# Antibody variants against an Actinomycetota transcriptional regulator

A glutamate at the end of a helix, approached by loops from both antibody chains, marks this site on a transcriptional regulator from Actinomycetota. The surrounding surface is rich in glutamate and arginine.

Target sequence: MSTPLYQLKAEFFKTLGHPARIRVLELLSEREHAVAEMLPEVGIEPAHLSQQLAVLRRANLVVSRKEGSTVYYSLTSPQVAELLRVARGILSGVLAGQAELLADLRAGQSEPGTEGA

Starting antibody Fv: VH: EVQLVQSGAEVKKPGESLKISCKGSGYDFTNRWIGWVRQMPGKGLEWMGMILPKVSNTYYSEKFKVQVTISADKSISTAYLQWSSLKASDTAMYYCARSNHKKSHALDYWGQGTLVTVSS VL: DIVMTQTPLSLSVTPGQPASISCRSSQSLVGLNGINLLHWYLQKPGQSPQLLIYEVSNRASGVPDRFSGSGSGTDFTLKISRVEAEDVGVYYCMQSLKTPVTFGQGTKVEIK

In silico complex, binder last:
Amino acid sequence: MSTPLYQLKAEFFKTLGHPARIRVLELLSEREHAVAEMLPEVGIEPAHLSQQLAVLRRANLVVSRKEGSTVYYSLTSPQVAELLRVARGILSGVLAGQAELLADLRAGQSEPGTEGA
Amino acid sequence: EVQLVQSGAEVKKPGESLKISCKGSGYDFTNRWIGWVRQMPGKGLEWMGMILPKVSNTYYSEKFKVQVTISADKSISTAYLQWSSLKASDTAMYYCARSNHKKSHALDYWGQGTLVTVSS
Amino acid sequence: DIVMTQTPLSLSVTPGQPASISCRSSQSLVGLNGINLLHWYLQKPGQSPQLLIYEVSNRASGVPDRFSGSGSGTDFTLKISRVEAEDVGVYYCMQSLKTPVTFGQGTKVEIK
């Protein structure tokens, strides 16, 4: 029996739902990278990074290739990068709204019924 | 050295099918995106779509999505651009180009082009 | 789709003089890691396009240092410090930030 698409979407988002995996996918959004290049940017143990790359590879979100002794990773879908850009936009809007709300609450406390200057 | 060699020029009539090819050599063909670019006579460059042969992931410009099929045969390091029914407006030069993952997907090597002429 | 607009569309240059080509995008081309995904190509008469500059300012292999690129966000410039006869052709900017990949209309550079 085929799995309903909304369940497949849920599993896809669970695969993305790890800080190290998000950071790997962000790094790969414009360029391929060797594991050594990603390590300092992701900031986790090498064995943990290898495990996270394996998760992404099994989910078909990244591919690897060898060039000499170096292994490079790249995205299998440019739309993953587009998704992450949209997510940044959503989060930026949420954070800006929270900052504005806090500023409005502070201004309202200064002068009842009117905005303080 | 890296080369992309395209199939020869084609003269066709409207309604005919066509499959043109782009053979890559001098690099790991399966792990690089190959794109197709159209240039109508006297006009600029239009990106049509691309394929990653290793996993067969294929992306199209919406303008071309239903008009062409992009495919690849990894065993012979060859990408294809295919029409099921050509139109006179398909008369153009068609280039394949390799995307370079180290250069933010800049198209670093281009085929020599395949001229497709469609006339009634 | 990200629209890429080049100016001028045609440029006639006296040999040895500088040339400048502008490319403007309808959206910022800054990627998640701060890289501007803007590239320049040259198509010489009767030839395939060739990569000239990638990521705004990096010259491709074999490209002379008289070619330079600059800009960020939505506004980019290609400069040729001293135009030579071999520089004749059509110059295109291209963005690789978002699918579909899009090119500028092209700028034809001629000697005169």
């Amino acid at each position: 029996m085929s799995t309903p698409l909304y369940q497949l979407k849920a599993e896809f988002f669970k695969t993305l739902g790890h800080p190290a995996r998000i950071r790997v996918l962000e790094l790969l959004s414009e360029r391929e990278h060797a594991v050594a290049e990603m390590l300092p940017e992701v900031g986790i143990e090498p064995a943990h990074l290898s495990q996270q790359l394996a998760v992404l590879r099994r989910a078909n979100l990244v591919v690897s290739r060898k060039e000499g002794s170096t292994v490079y990773y790249s995205l299998t879908s440019p739309q993953v990068a587009e998704l992450l850009r949209v997510a940044r936009g959503i989060l930026s809007g949420v954070l800006a709204g929270q900052a504005e709300l806090l500023a409005d609450l502070r201004a309202g406390q200064s002068e009842p019924g009117t905005e303080g200057a | 050295e890296v080369q992309l060699v395209q199939s020869g020029a084609e003269v066709k009539k409207p309604g005919e099918s066509l499959k043109i090819s782009c053979k890559g050599s001098g690099y790991d063909f399966t792990n690089r995106w190959i794109g197709w670019v159209r240039q109508m006579p006297g006009k600029g460059l239009e990106w049509m779509g691309m394929i990653l042969p290793k996993v067969s992931n294929t992306y199209y410009s919406e303008k071309f999505k239903v008009q062409v099929t992009i495919s690849a045969d990894k065993s012979i390091s060859t990408a294809y651009l295919q029409w099921s029914s050509l139109k006179a407006s398909d008369t153009a030069m068609y280039y394949c180009a390799r995307s370079n993952h180290k250069k933010s997907h800049a198209l670093d090597y281009w085929g020599q082009g395949t001229l497709v002429t469609v006339s009634s | 789709d990200i629209v890429m607009t080049q100016t001028p569309l045609s440029l006639s240059v006296t040999p040895g003089q500088p040339a400048s080509i502008s490319c403007r995008s309808s959206q910022s081309l800054v990627g998640l890691n701060g890289i501007n995904l803007l590239h320049w190509y040259l198509q010489k008469p009767g030839q395939s396009p060739q990569l000239l500059i990638y990521e705004v300012s990096n010259r491709a292999s074999g490209v002379p240092d008289r070619f330079s690129g600059s800009g960020s966000g939505t506004d980019f410039t290609l400069k040729i410090s001293r135009v030579e006869a071999e520089d004749v052709g059509v110059y295109y900017c291209m963005q690789s930030l978002k699918t579909p990949v899009t090119f500028g209309q092209g700028t034809k550079v001629e000697i005169k």

All structures and binding outcomes here are computed predictions, not measurements. The prefixes H: and L: denote the antibody's heavy and light chains, and unprefixed residues belong to the target. Numbering is sequential along each chain. Each design is made from, and compared with, the best so far, called the incumbent.

1. The model suggests that L:Leu32Tyr, in CDR-L1, leaves affinity far lower than before. The leucine rests against Glu26, Leu84, Arg85 and Arg88, while its backbone hydrogen-bonds to Glu30 and Arg88. The variant cannot be placed reliably, perhaps because a long, rigid phenol fits poorly between these helical residues.

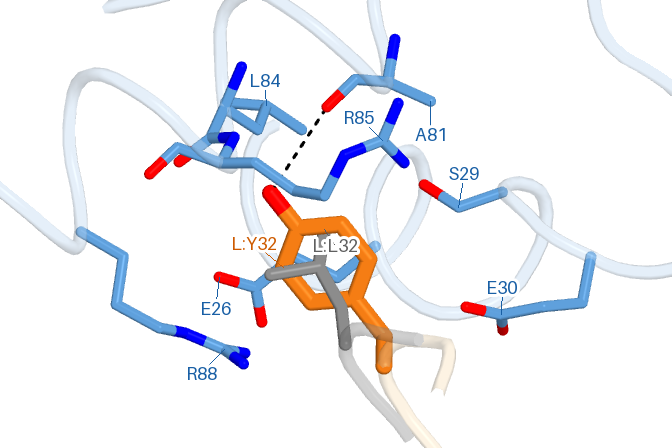
L:Leu32Tyr is shown with the old side chain gray, the new one orange, and target residues including Glu26, Leu84, Arg85 and Arg88 blue. Only one of the repeated predictions is pictured each time, with dashes for its possible hydrogen bonds; the discussion ignores those that don't recur across predictions.

2. Relative to the incumbent, H:Arg32Asn/L:Lys98Arg makes the predicted interaction much weaker. In CDR-H1, H:Arg32 forms a salt bridge with Glu32 despite lying near Arg65, and in CDR-L3, L:Lys98 leans on Glu82. Neutral asparagine cannot keep that bridge, but without a dependable structure neither replacement can be singled out.

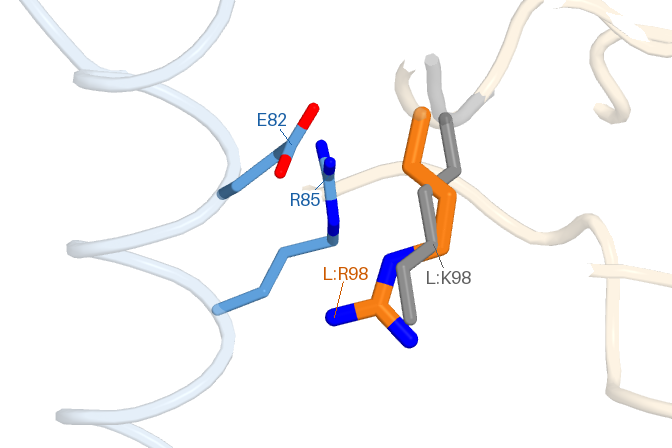
L:Lys98Arg is shown beside Glu82 and Arg85.

3. Modelled binding with H:Lys54Leu/L:Glu55Ile worsens sharply. H:Lys54, in CDR-H2, touches Val63 and hydrogen-bonds to the Ser64 backbone, while L:Glu55, in CDR-L2, pairs with Arg31. No convincing complex emerges. Hydrocarbon side chains can supply neither polar interaction, which may contribute to the loss.

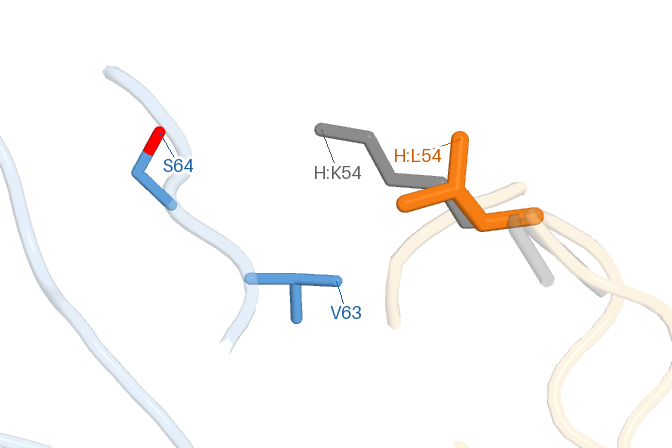
H:Lys54Leu, overlaid on the incumbent's pose, is shown with Val63 and Ser64.

4. The model suggests that H:His105Arg/L:Thr99Ser lowers affinity. In CDR-H3, H:His105 only grazes Glu30, whereas arginine hydrogen-bonds to the Ser29 backbone. In CDR-L3, serine keeps threonine's backbone hydrogen bond to Glu82 but loses its side-chain bond to that residue and its packing against Pro78. Threonine's methyl group may therefore matter, although the arginine could carry its own cost.

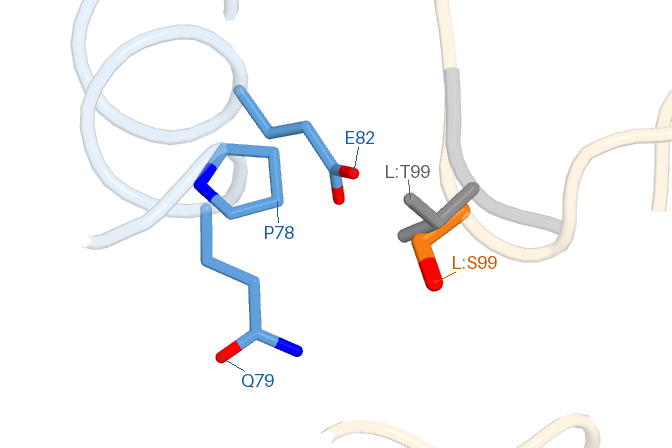
L:Thr99Ser is shown with Pro78, Gln79 and Glu82.

5. Relative to the incumbent, H:Arg32Ala/L:Gly31Tyr makes the computed interaction far weaker. Alanine removes the charge that pairs with Glu32. Tyrosine puts a large ring next to L:Leu32, where glycine only brushes Glu30 and Arg88. The variant's placement is uncertain, so lost charge pairing and a crowded CDR-L1 both remain possible causes.

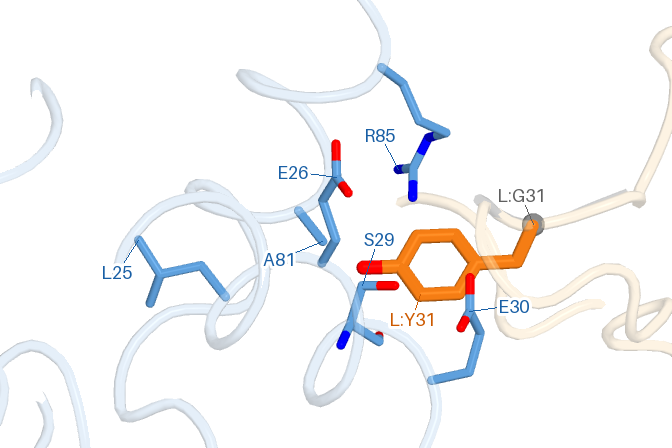
L:Gly31Tyr, overlaid on the incumbent's pose, is shown near Glu26, Ser29, Glu30 and Arg85.

6. Predicted binding with L:Ile35Thr/L:Lys98Ser improves. In CDR-L1, isoleucine lies against Arg31, whereas threonine packs against Glu30 and hydrogen-bonds to it through side chain and backbone, although L:Asn33 loses its own bond to Glu30. L:Ser98 only skims Glu82 and Arg85, giving up lysine's packing against Glu82. A hydroxyl suited to the Glu30 carboxylate plausibly helps, as might removing a positive charge near Arg85. This design replaces the start as the incumbent.

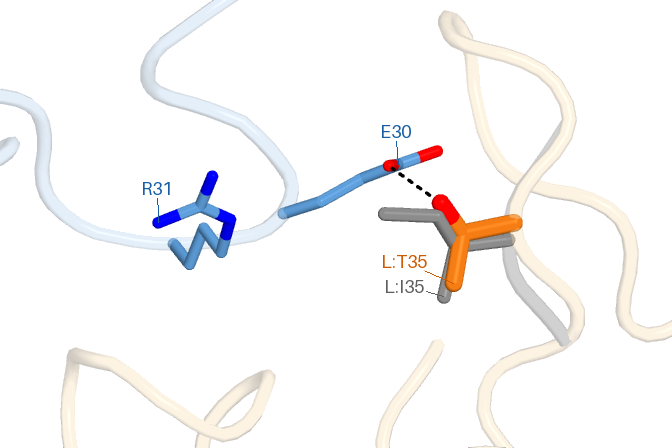
L:Ile35Thr is shown with Glu30 and Arg31.

7. The model suggests that H:Ser104Pro/L:Leu97Val leaves affinity much lower. H:Ser104, in CDR-H3, hydrogen-bonds to the Glu30 backbone. L:Leu97, in CDR-L3, lies along Arg85 and bonds to it through its own backbone. Proline lacks a hydroxyl and constrains the loop, while valine is shorter than leucine. Either could do harm, and no reliable structure distinguishes them.

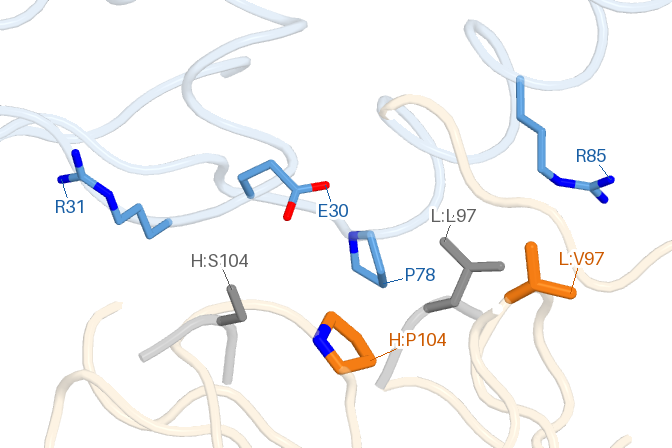
H:Ser104Pro/L:Leu97Val is shown with Glu30, Arg31, Pro78 and Arg85.

8. Relative to the incumbent, L:Gly34Ala/L:Thr99Pro makes the modelled interaction neither clearly stronger nor weaker. Alanine, like glycine, hardly reaches Glu30. Proline keeps the packing against Pro78 but cannot donate threonine's hydrogen bonds to Glu82. Meanwhile, L:Ser98 gains a bond to Glu82, and L:Thr35 loses its backbone bond to Glu30. The retained packing and the serine's new bond may offset the losses. Neither replacement is kept.

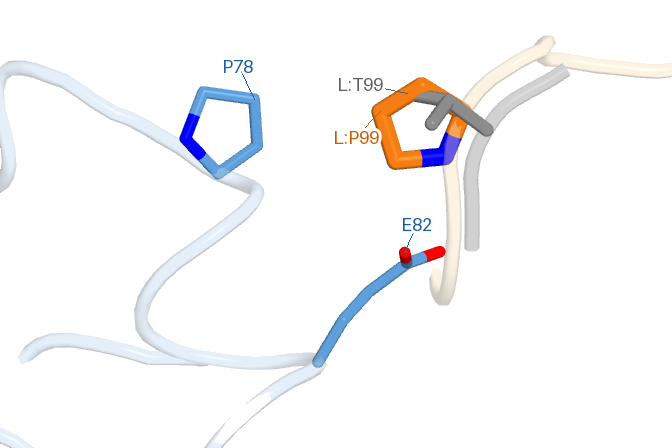
L:Thr99Pro is shown with Pro78 and Glu82.

9. Computed binding with H:Trp33Gln/H:Lys102Phe worsens greatly. H:Trp33, in CDR-H1, covers Thr76 and Pro78. H:Lys102, in CDR-H3, lies against Glu32 and Tyr72 and forms a salt bridge with Glu67, close to Arg65. The variant has no trustworthy pose, possibly because it gives up a broad aromatic face and a charge pair together.

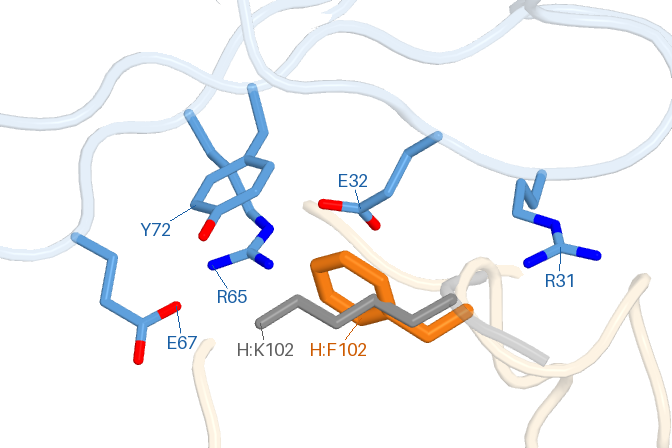
H:Lys102Phe is shown among Glu32, Arg65, Glu67 and Tyr72.

10. The model suggests that H:Leu52Ser/L:Leu37Gln leaves affinity far below the incumbent's. H:Leu52, in CDR-H2, contacts Thr76, and L:Leu37, in CDR-L1, contacts Glu30. Polar side chains may fail to reproduce this packing or to support the loops, but the complex is too uncertain to show what changes.

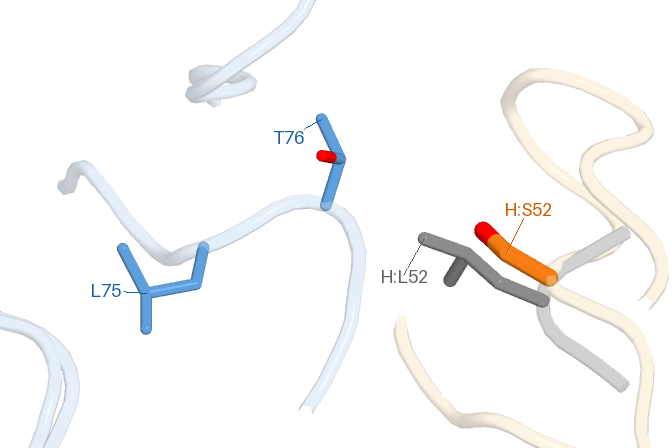
H:Leu52Ser is shown beside Leu75 and Thr76.

11. Relative to the incumbent, L:Leu32Phe makes the predicted interaction weaker. Phenylalanine still meets Glu26, Leu84, Arg85 and Arg88 and keeps its backbone hydrogen bond to Glu30. However, the backbone bond to Arg88 disappears, as does that from L:Thr35 to Glu30. Together with design 1, this suggests that an aromatic ring here disturbs how the loop's backbone meets the target.

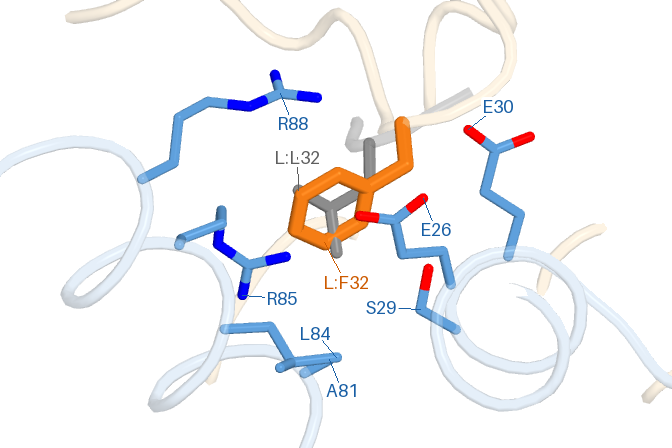
L:Leu32Phe is shown among Glu26, Glu30, Leu84, Arg85 and Arg88.

12. Binding with H:Lys102Arg is predicted to improve. Arginine preserves the packing against Glu32 and Tyr72, adds a hydrogen bond to the Glu32 backbone, and forms a salt bridge with Glu37 in place of Glu67. Its like-charged neighbour is now Arg31 instead of Arg65. The broad guanidinium group probably helps by engaging a carboxylate and a backbone carbonyl at once. This design becomes the incumbent.

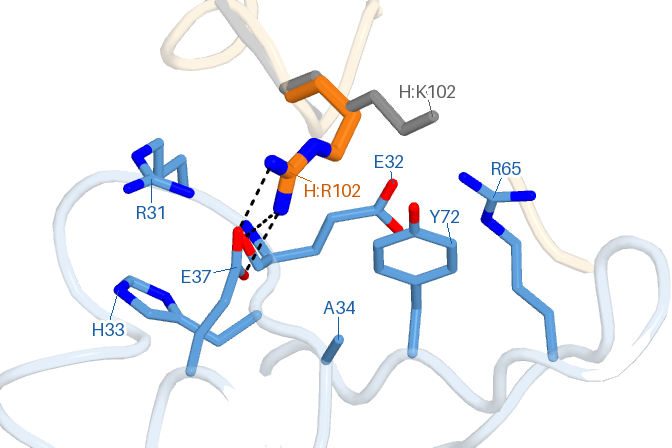
H:Lys102Arg is shown with Arg31, Glu32, Glu37, Arg65 and Tyr72.

13. The model suggests that H:Lys54Trp/H:Ser104Asn greatly lowers affinity. The original side chains hydrogen-bond to the target backbone, lysine at Ser64 and serine at Glu30. Both replacements add bulk, so crowding beside Val63 or Glu30 is conceivable, though no well-defined complex is available to support either explanation.

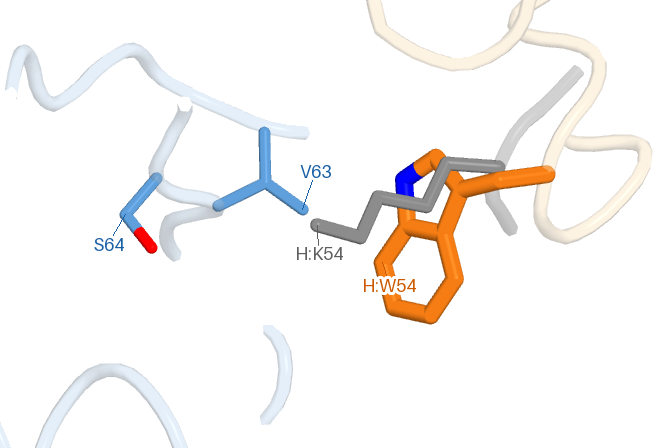
H:Lys54Trp, overlaid on the incumbent's pose, is shown with Val63 and Ser64.

14. Relative to the incumbent, H:Lys54Gln/L:Val56Ala makes the modelled interaction stronger. Glutamine stays against Val63 but lacks lysine's hydrogen bond to Ser64, so that bond appears dispensable. In CDR-L2, neither L:Val56 nor its replacement touches the target consistently. The contacts do not explain the gain, and both replacements are carried forward.

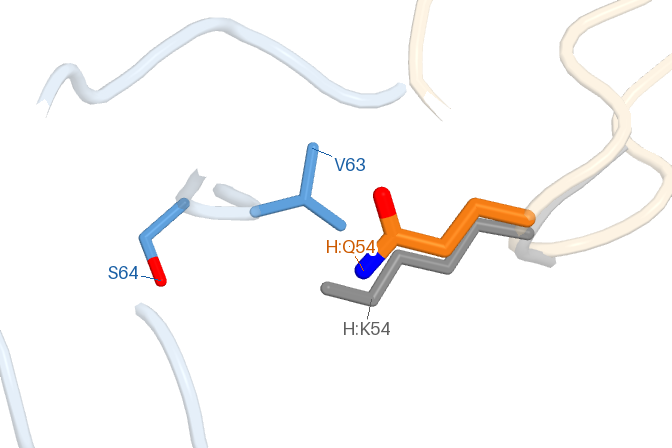
H:Lys54Gln is shown with Val63 and Ser64.

Design 14 is the best overall and is predicted to bind far better than the start. It combines H:Lys54Gln/H:Lys102Arg with L:Ile35Thr/L:Val56Ala/L:Lys98Ser.

Final antibody Fv: VH: EVQLVQSGAEVKKPGESLKISCKGSGYDFTNRWIGWVRQMPGKGLEWMGMILPQVSNTYYSEKFKVQVTISADKSISTAYLQWSSLKASDTAMYYCARSNHRKSHALDYWGQGTLVTVSS VL: DIVMTQTPLSLSVTPGQPASISCRSSQSLVGLNGTNLLHWYLQKPGQSPQLLIYEASNRASGVPDRFSGSGSGTDFTLKISRVEAEDVGVYYCMQSLSTPVTFGQGTKVEIK

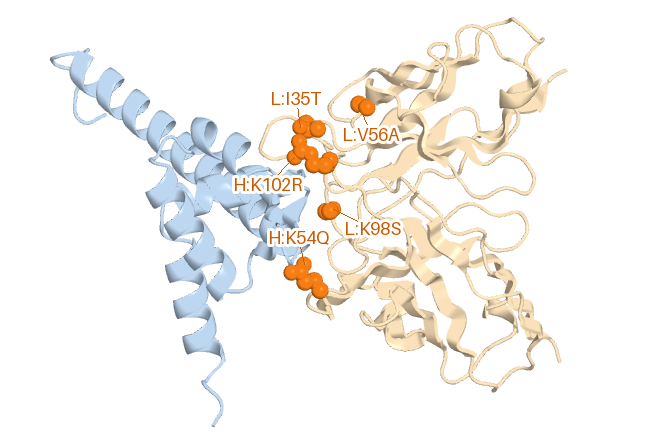
The final complex is shown with the target pale blue, the antibody pale orange, and side chains that differ from the start as orange spheres.

The predictions favor a binder that surrounds Glu30 with hydrogen-bond donors. In the confidently modelled final interface, these include the backbone from L:Leu32 to L:Thr35 and the small hydroxyl side chains of L:Thr35 and H:Ser104. Single replacements give the clearest preferences: leucine over an aromatic ring at L:32, against Leu84 and its charged neighbours, and arginine over lysine at H:102, reaching Glu32 and Glu37.

The remaining preferences rest on contacts and paired replacements, so they are less certain. Around Pro78, the models favor aromatic or nonpolar surface from H:Trp33, H:Met50 and H:Tyr59, with threonine or proline at L:99. They also favor leucine at L:97 against Arg85, a small serine at L:98, and glutamine at H:54 beside Val63. The changes to avoid, on the same evidence, are a large ring at L:31, bulky hydrophobic residues at H:54 or H:102, loss of the serine at H:104, loss of charge at H:32 or L:55, and polar substitutes for H:Trp33, H:Leu52 or L:Leu37.